The target is a CHRD domain-containing protein from Terriglobia.

Target sequence: MNKTKWEMACLRFAAALMLGLGVGWFGLPSLAQGGDTYKTRLSALPADAKTRPDLAGTGTVTATLSGTKLTVNGTFEGLKTNAVSAKLQNGIVAGVRGPAFADLTITKAMSGTITGSADLNPQQLQNLKKGGIYVQIYTEKPTDGTLWGWLQH

Starting binder sequence: DDDLIQEVLFFIQDLRFYLHNRYERANRKNKGNKRLERAVIRYMKKLTREKRRLIKKLRRAKSLRRRRRIIRIYMRRFLRIIRAFLAEIEQ

Predicted starting complex, target first:
Amino acid sequence: MNKTKWEMACLRFAAALMLGLGVGWFGLPSLAQGGDTYKTRLSALPADAKTRPDLAGTGTVTATLSGTKLTVNGTFEGLKTNAVSAKLQNGIVAGVRGPAFADLTITKAMSGTITGSADLNPQQLQNLKKGGIYVQIYTEKPTDGTLWGWLQH
Amino acid sequence: DDDLIQEVLFFIQDLRFYLHNRYERANRKNKGNKRLERAVIRYMKKLTREKRRLIKKLRRAKSLRRRRRIIRIYMRRFLRIIRAFLAEIEQ
Repeated sequence: MNKTKWEMACLRFAAALMLGLGVGWFGLPSLAQGGDTYKTRLSALPADAKTRPDLAGTGTVTATLSGTKLTVNGTFEGLKTNAVSAKLQNGIVAGVRGPAFADLTITKAMSGTITGSADLNPQQLQNLKKGGIYVQIYTEKPTDGTLWGWLQH
Repeated sequence: DDDLIQEVLFFIQDLRFYLHNRYERANRKNKGNKRLERAVIRYMKKLTREKRRLIKKLRRAKSLRRRRRIIRIYMRRFLRIIRAFLAEIEQ
């Protein structure tokens, strides 16, 4: 993908917001007001020629922080192979992958739900507030991971 | 609660995915290159700093006209970050 296509996408996004075209009606439910709610969309990991046929799907995740406990609820759909696991992962910084630290419960199918919780240690809590915690979905193919999304507030 | 802010957050995630993808392409040829690793971390932090500033300003803005102006300014800032990263990894 070349620079020009991506730059045009950024400009089109900004123009859409300026023209008042609502991109905010994607069907997300109205969520409770609170500074402790984190949200993301799940998207496919970067593809190469080997993984591209199997990288598909989307999802949404909402996570609520109460004290040090992060509670996760989400959905996913459109996978090419069954989901096998889902994890919370502690990025080096927002956008840079890091190690898993908690398992989540996921429907082991091509669509379904994601649920679970984890008690965050102080570093994880600080990293969450900086947008550095992400959800990772693993499927039968590719085995190194299929969907991900960084929890933002 | 704020649909516009949510869409801005999703857009910034797309920018992070773009940076990550470009980093991964560059890193395939030079696996373990510390310069590339430091660069992607540095530019991801720049995105995070600009995101925080943008979201703070959007939460304070009372009108759609002001919000649109703020978003236009920050879209240029994000593009500058992306271009600088691409120039650095292409050296």

All structures and outcomes here are computed rather than measured, with each effect taken from a comparison of predicted interfaces.

## Candidate 1

The binder mutations L9Q, E24L and R25E are strongly disfavored by the calculation. All lie in helix 1. Gln9 stays against target Gln152 and hydrogen-bonds to the neighboring His153 backbone, while positions 24 and 25 remain peripheral. The likelier cost is indirect: binder Gln13 loses its hydrogen bonds to target Thr40 and the Trp150 backbone, and binder Phe17 leaves that tryptophan. The starting design remains the current lead.

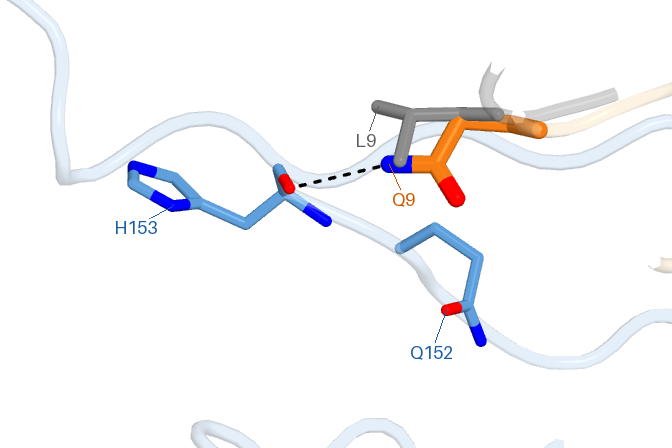
L9Q near target Gln152 and His153, with the old side chain gray, the new one orange and target residues blue. Only one of the repeated predictions is pictured each time, with dashes for its possible hydrogen bonds; only those that persist from model to model count as bonds in the text.

## Candidate 2

Q6D, E24L and K51R are predicted to diminish binding sharply. Locally they look reasonable: Asp6 forms a salt bridge with target Lys39, Leu24 meets target Pro46, and Arg51 in helix 2 adds a hydrogen bond to the target's His153 backbone. But binder Gln13 and Phe17 again lose contact with target Trp150, and binder Arg16 gives up its bond to the target's Ala94 backbone. Those losses may outweigh the gains.

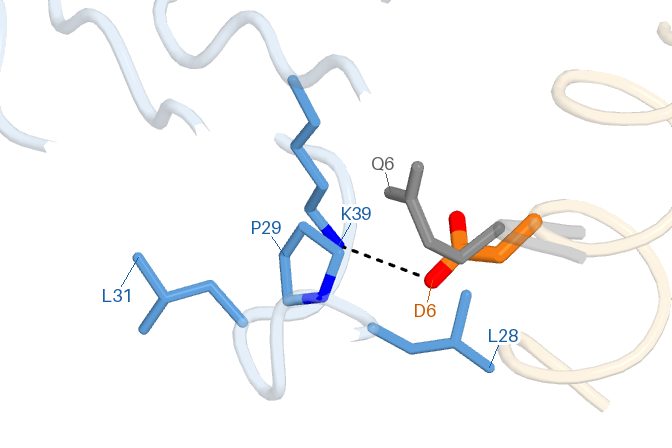
Q6D with target Leu28, Pro29, Leu31 and Lys39.

## Candidate 3

F17T, N21G and L86I make a design far superior by the score. Phe17 in helix 1 lay across target Ser43, Trp148 and Trp150; the smaller threonine hydrogen-bonds to Trp148 and rests against Pro46. Gly21 only grazes that proline, and Ile86 in helix 3 lets go of target Lys3.

Meanwhile, binder Gln13 gains hydrogen bonds to target Ser43 and the Trp148 backbone. Removing the ring plausibly lets it settle against these strands, though no mutation is tested alone. All three carry forward in the current lead.

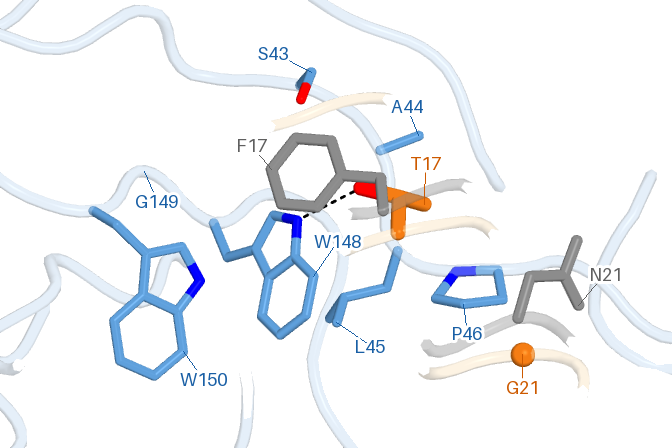
F17T and N21G beside target Ser43, Pro46, Trp148 and Trp150.

## Candidate 4

Q13E, G21A and M44L are predicted to be very harmful. The model cannot place this binder reliably, so only the old contacts offer clues. Gln13 bonded to target Thr40 and Ser43 and the backbones of Arg41, Trp148 and Trp150. Its amide both donates and accepts hydrogen bonds, whereas charged glutamate only accepts. That is a plausible cause, but Met44 in helix 2, which lay against target Gly95 and Val96, changes too.

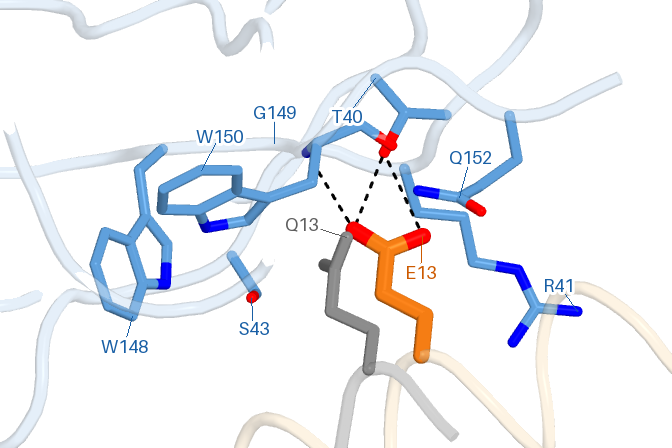
Q13E among target Thr40, Arg41, Ser43, Trp148 and Trp150.

## Candidate 5

With E24F, R68D and I82V, the design is inferior by the score. Arg68 in helix 3 reached the backbones of target Leu17 and Met18, which the short, acidic aspartate does not. Phe24 gives up a salt bridge with target Arg97, and Val82 loses a faint contact with target Trp6. The binder also shifts on the target, making the cost hard to assign.

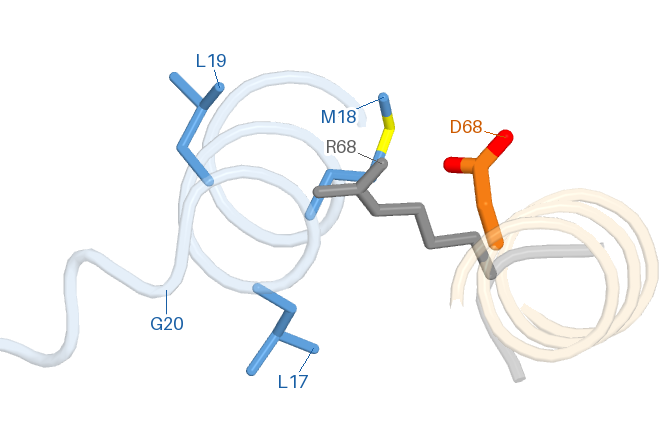
R68D near target Leu17, Met18, Leu19 and Gly20.

## Candidate 6

The calculation strongly disfavors L4F, H20G and F78E. His20 in helix 1 sat against target Pro46 and Trp148, and glycine has no side chain to fill that space. Binder Gln13 also loses its bonds to target Ser43 and Trp148. Phe4 keeps the leucine's contact with target Leu17. Position 78 is off the interface, although the new charge there, like the glycine, could unsettle the binder's fold.

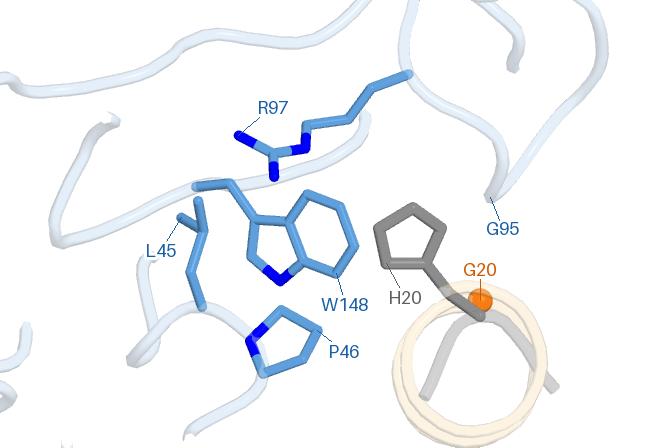
H20G facing target Pro46, Gly95, Arg97 and Trp148.

## Candidate 7

Y18F, I71Y and I82M are predicted to diminish binding. Phe18 in helix 1 stays on target Trp6 while trading Asn2 for Lys5. In helix 3, Tyr71 adds target Phe13 to its contact with Leu17, and Met82 engages target Trp6 more fully. The interface mostly gains contacts, so they do not explain the decline.

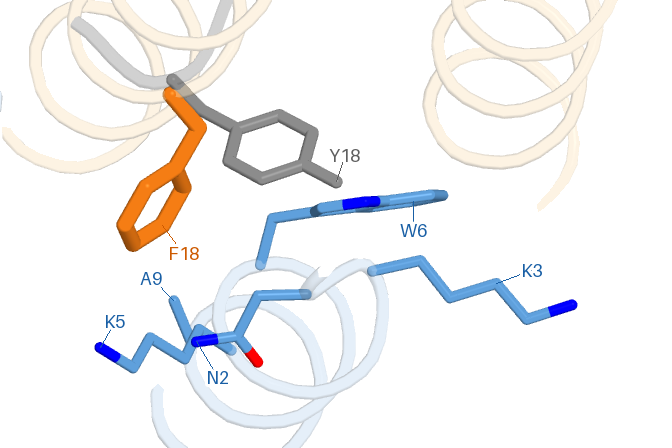
Y18F beside target Asn2, Lys5 and Trp6.

## Candidate 8

L9Q, F10D and E24L are predicted to boost binding. Phe10 in helix 1 merely leaned on target Arg41; aspartate keeps that contact and adds a salt bridge and a hydrogen bond from its own backbone. Gln9 stays by target Gln152, while Leu24 loses the salt bridge to target Arg97.

Charge pairing at position 10 is the most attractive explanation. However, the other two mutations were previously tried only in a different background, so its effect is not isolated. This becomes the current lead, with all three retained.

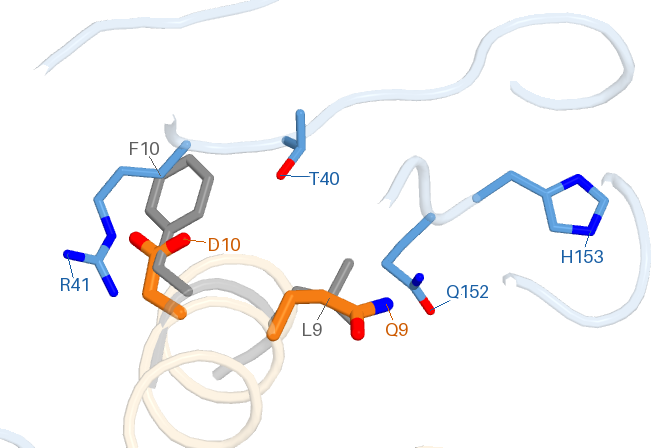
F10D and L9Q with target Thr40, Arg41, Gln152 and His153.

## Candidate 9

Q13K, L64K and L79M leave the design far inferior by the score. Lys13 still hydrogen-bonds to target Ser43, but the glutamine's other bonds disappear, as does the backbone bond from binder Asp10 to target Arg41. In helix 3, Lys64 makes no lasting contact, and Met79 adds target Cys10. Since either charge at position 13 accompanies a large drop, the site probably suits a neutral amide.

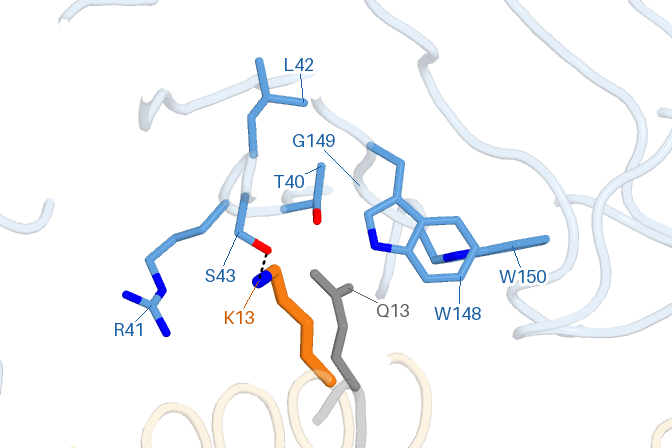
Q13K among target Thr40, Arg41, Ser43, Trp148 and Trp150.

## Candidate 10

R67K, Y74E and I89V are predicted to be harmless, with no real gain. None of these helix 3 positions holds the target before or after, which probably explains why even replacing an aromatic ring with an acid is tolerated. The current lead is unchanged.

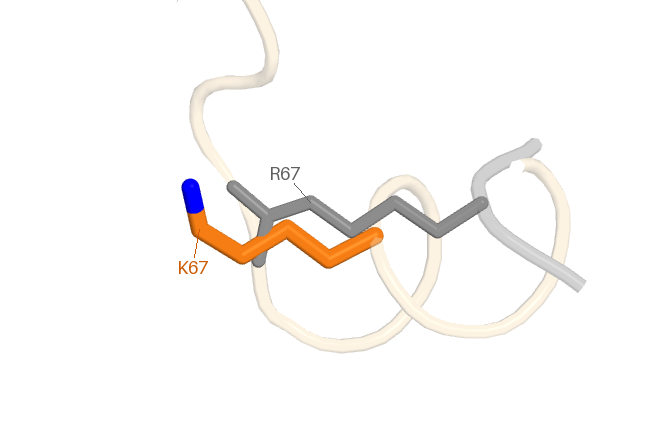
R67K, with no target residue near enough to be drawn.

## Candidate 11

F11W, Y18D and I71L come out about level by the score. Trp11 in helix 1 keeps the phenylalanine's contacts with target Cys10 and Phe13 and extends to Trp6. Asp18 forms a salt bridge with target Lys5 and a hydrogen bond to Trp6, while Leu71 stays on target Leu17. This target helix seems to accept varied partners without rewarding the extra contacts, and the mutations are not kept.

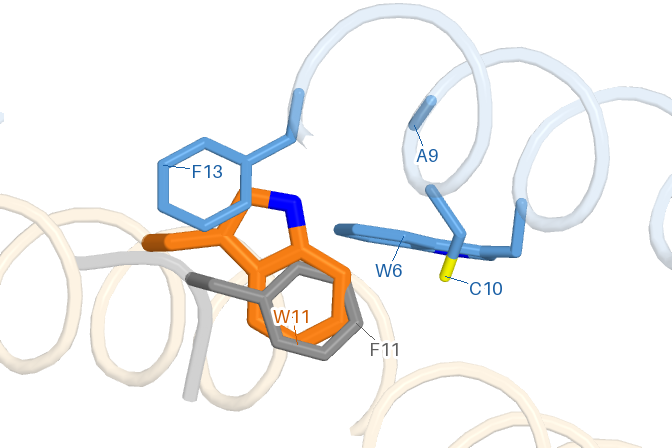
F11W against target Trp6, Ala9, Cys10 and Phe13.

## Candidate 12

E7D, M44I and K51R are heavily disfavored by the calculation, which yields no trustworthy placement of the binder. Glu7 only brushed the target, whereas Lys51 hydrogen-bonded to target Gln152 and Met44 covered target Gly95 and Val96. Branched isoleucine may fit that loop less well than flexible methionine. K51R also appeared in candidate 2, however, and remains a suspect.

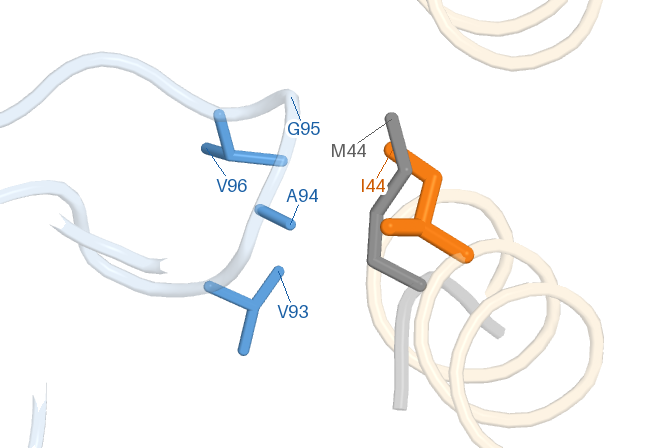
M44I beside target Val93, Ala94, Gly95 and Val96.

## Candidate 13

The calculation neither favors nor disfavors R22E, K45R and L64R. Position 22 just skims target Met1 with either charge, and position 64 stays out of contact. Arg45 in helix 2 lies against target Val93 as the lysine did, presumably using the similar aliphatic stretch of its side chain. The current lead stands.

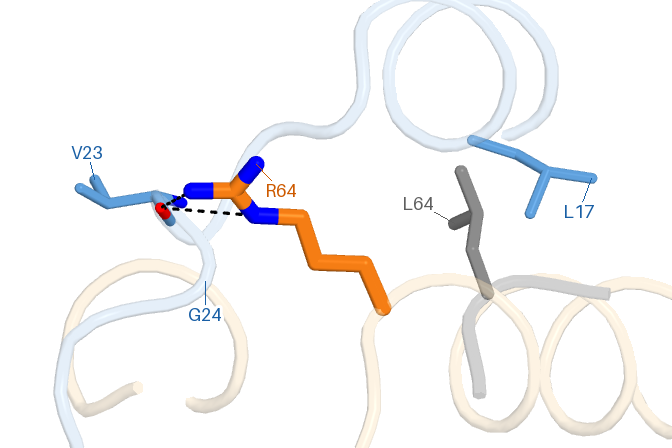
L64R with target Leu17, Val23 and Gly24.

## Candidate 14

D3H, Y18S and M44L are predicted to diminish binding greatly. His3 gains contact with target Gly24 and Trp25, and Ser18 replaces the tyrosine's packing with a hydrogen bond to target Trp6. Leu44 reaches target Gly95 but no longer Val96, and binder Gln13 and Thr17 both lose their bonds to target Trp148. Every replacement of Met44 has now accompanied a large drop, suggesting that its length and flexibility matter, though it has never changed alone.

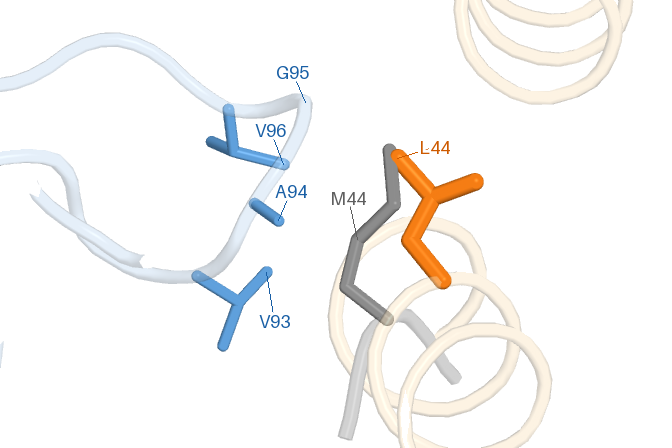
M44L next to target Val93, Ala94, Gly95 and Val96.

## Candidate 15

R25Y, R52Y and L79I leave predicted binding essentially unchanged. Tyr25 stays clear of the target. Tyr52 in helix 2 loses the arginine's hydrogen bond to the target's Lys130 backbone, and Ile79 exchanges target Trp6 for Cys10. The bond appears dispensable and the hydrophobic swap tolerable, but the mutations are not adopted.

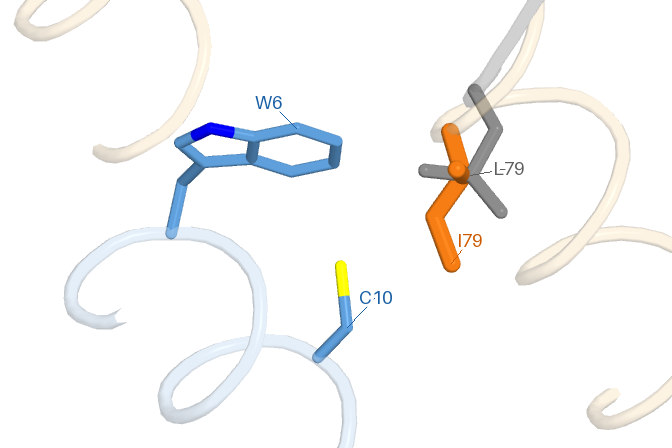
L79I near target Trp6 and Cys10.

## What the target wants

The best design is candidate 8, which carries L9Q, F10D, F17T, N21G, E24L and L86I. It is far superior to the start by the score, and its interface is predicted with confidence.

Final binder sequence: DDDLIQEVQDFIQDLRTYLHGRYLRANRKNKGNKRLERAVIRYMKKLTREKRRLIKKLRRAKSLRRRRRIIRIYMRRFLRIIRAFIAEIEQ

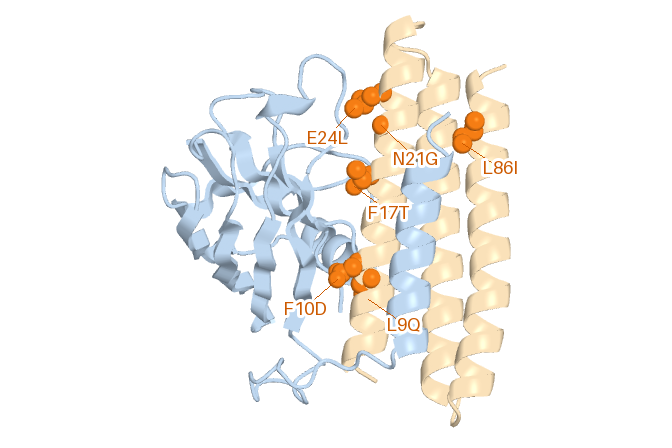
The final complex, with the target pale blue, the binder pale orange and side chains that differ from the start as orange spheres.

The predictions favor a polar helix 1 face against the target's strands. At its center is the neutral amide of binder Gln13, bonded to target Thr40, Ser43 and the Arg41, Trp148 and Trp150 backbones. Around it they favor acids at binder positions 10 and 14 for target Arg41, a small polar residue at 17 for Trp148, and His20 against target Pro46 and Trp148.

On one flank, the favored designs keep binder Met44 and Ile41 on the target's Ile92 to Val96 loop, with binder Lys51 bonded to target Gln152. On the other, hydrophobic side chains at binder positions 4, 11, 71, 75 and 79 cover the target helix from Trp6 to Leu17, where some substitution is tolerated.

The predictions argue against a charge at binder position 13, a branched residue at 44, glycine at 20 and possibly arginine at 51, although each was tried only alongside other mutations. Above all, they disfavor gaining peripheral contacts at the expense of binder Gln13's hydrogen bonds.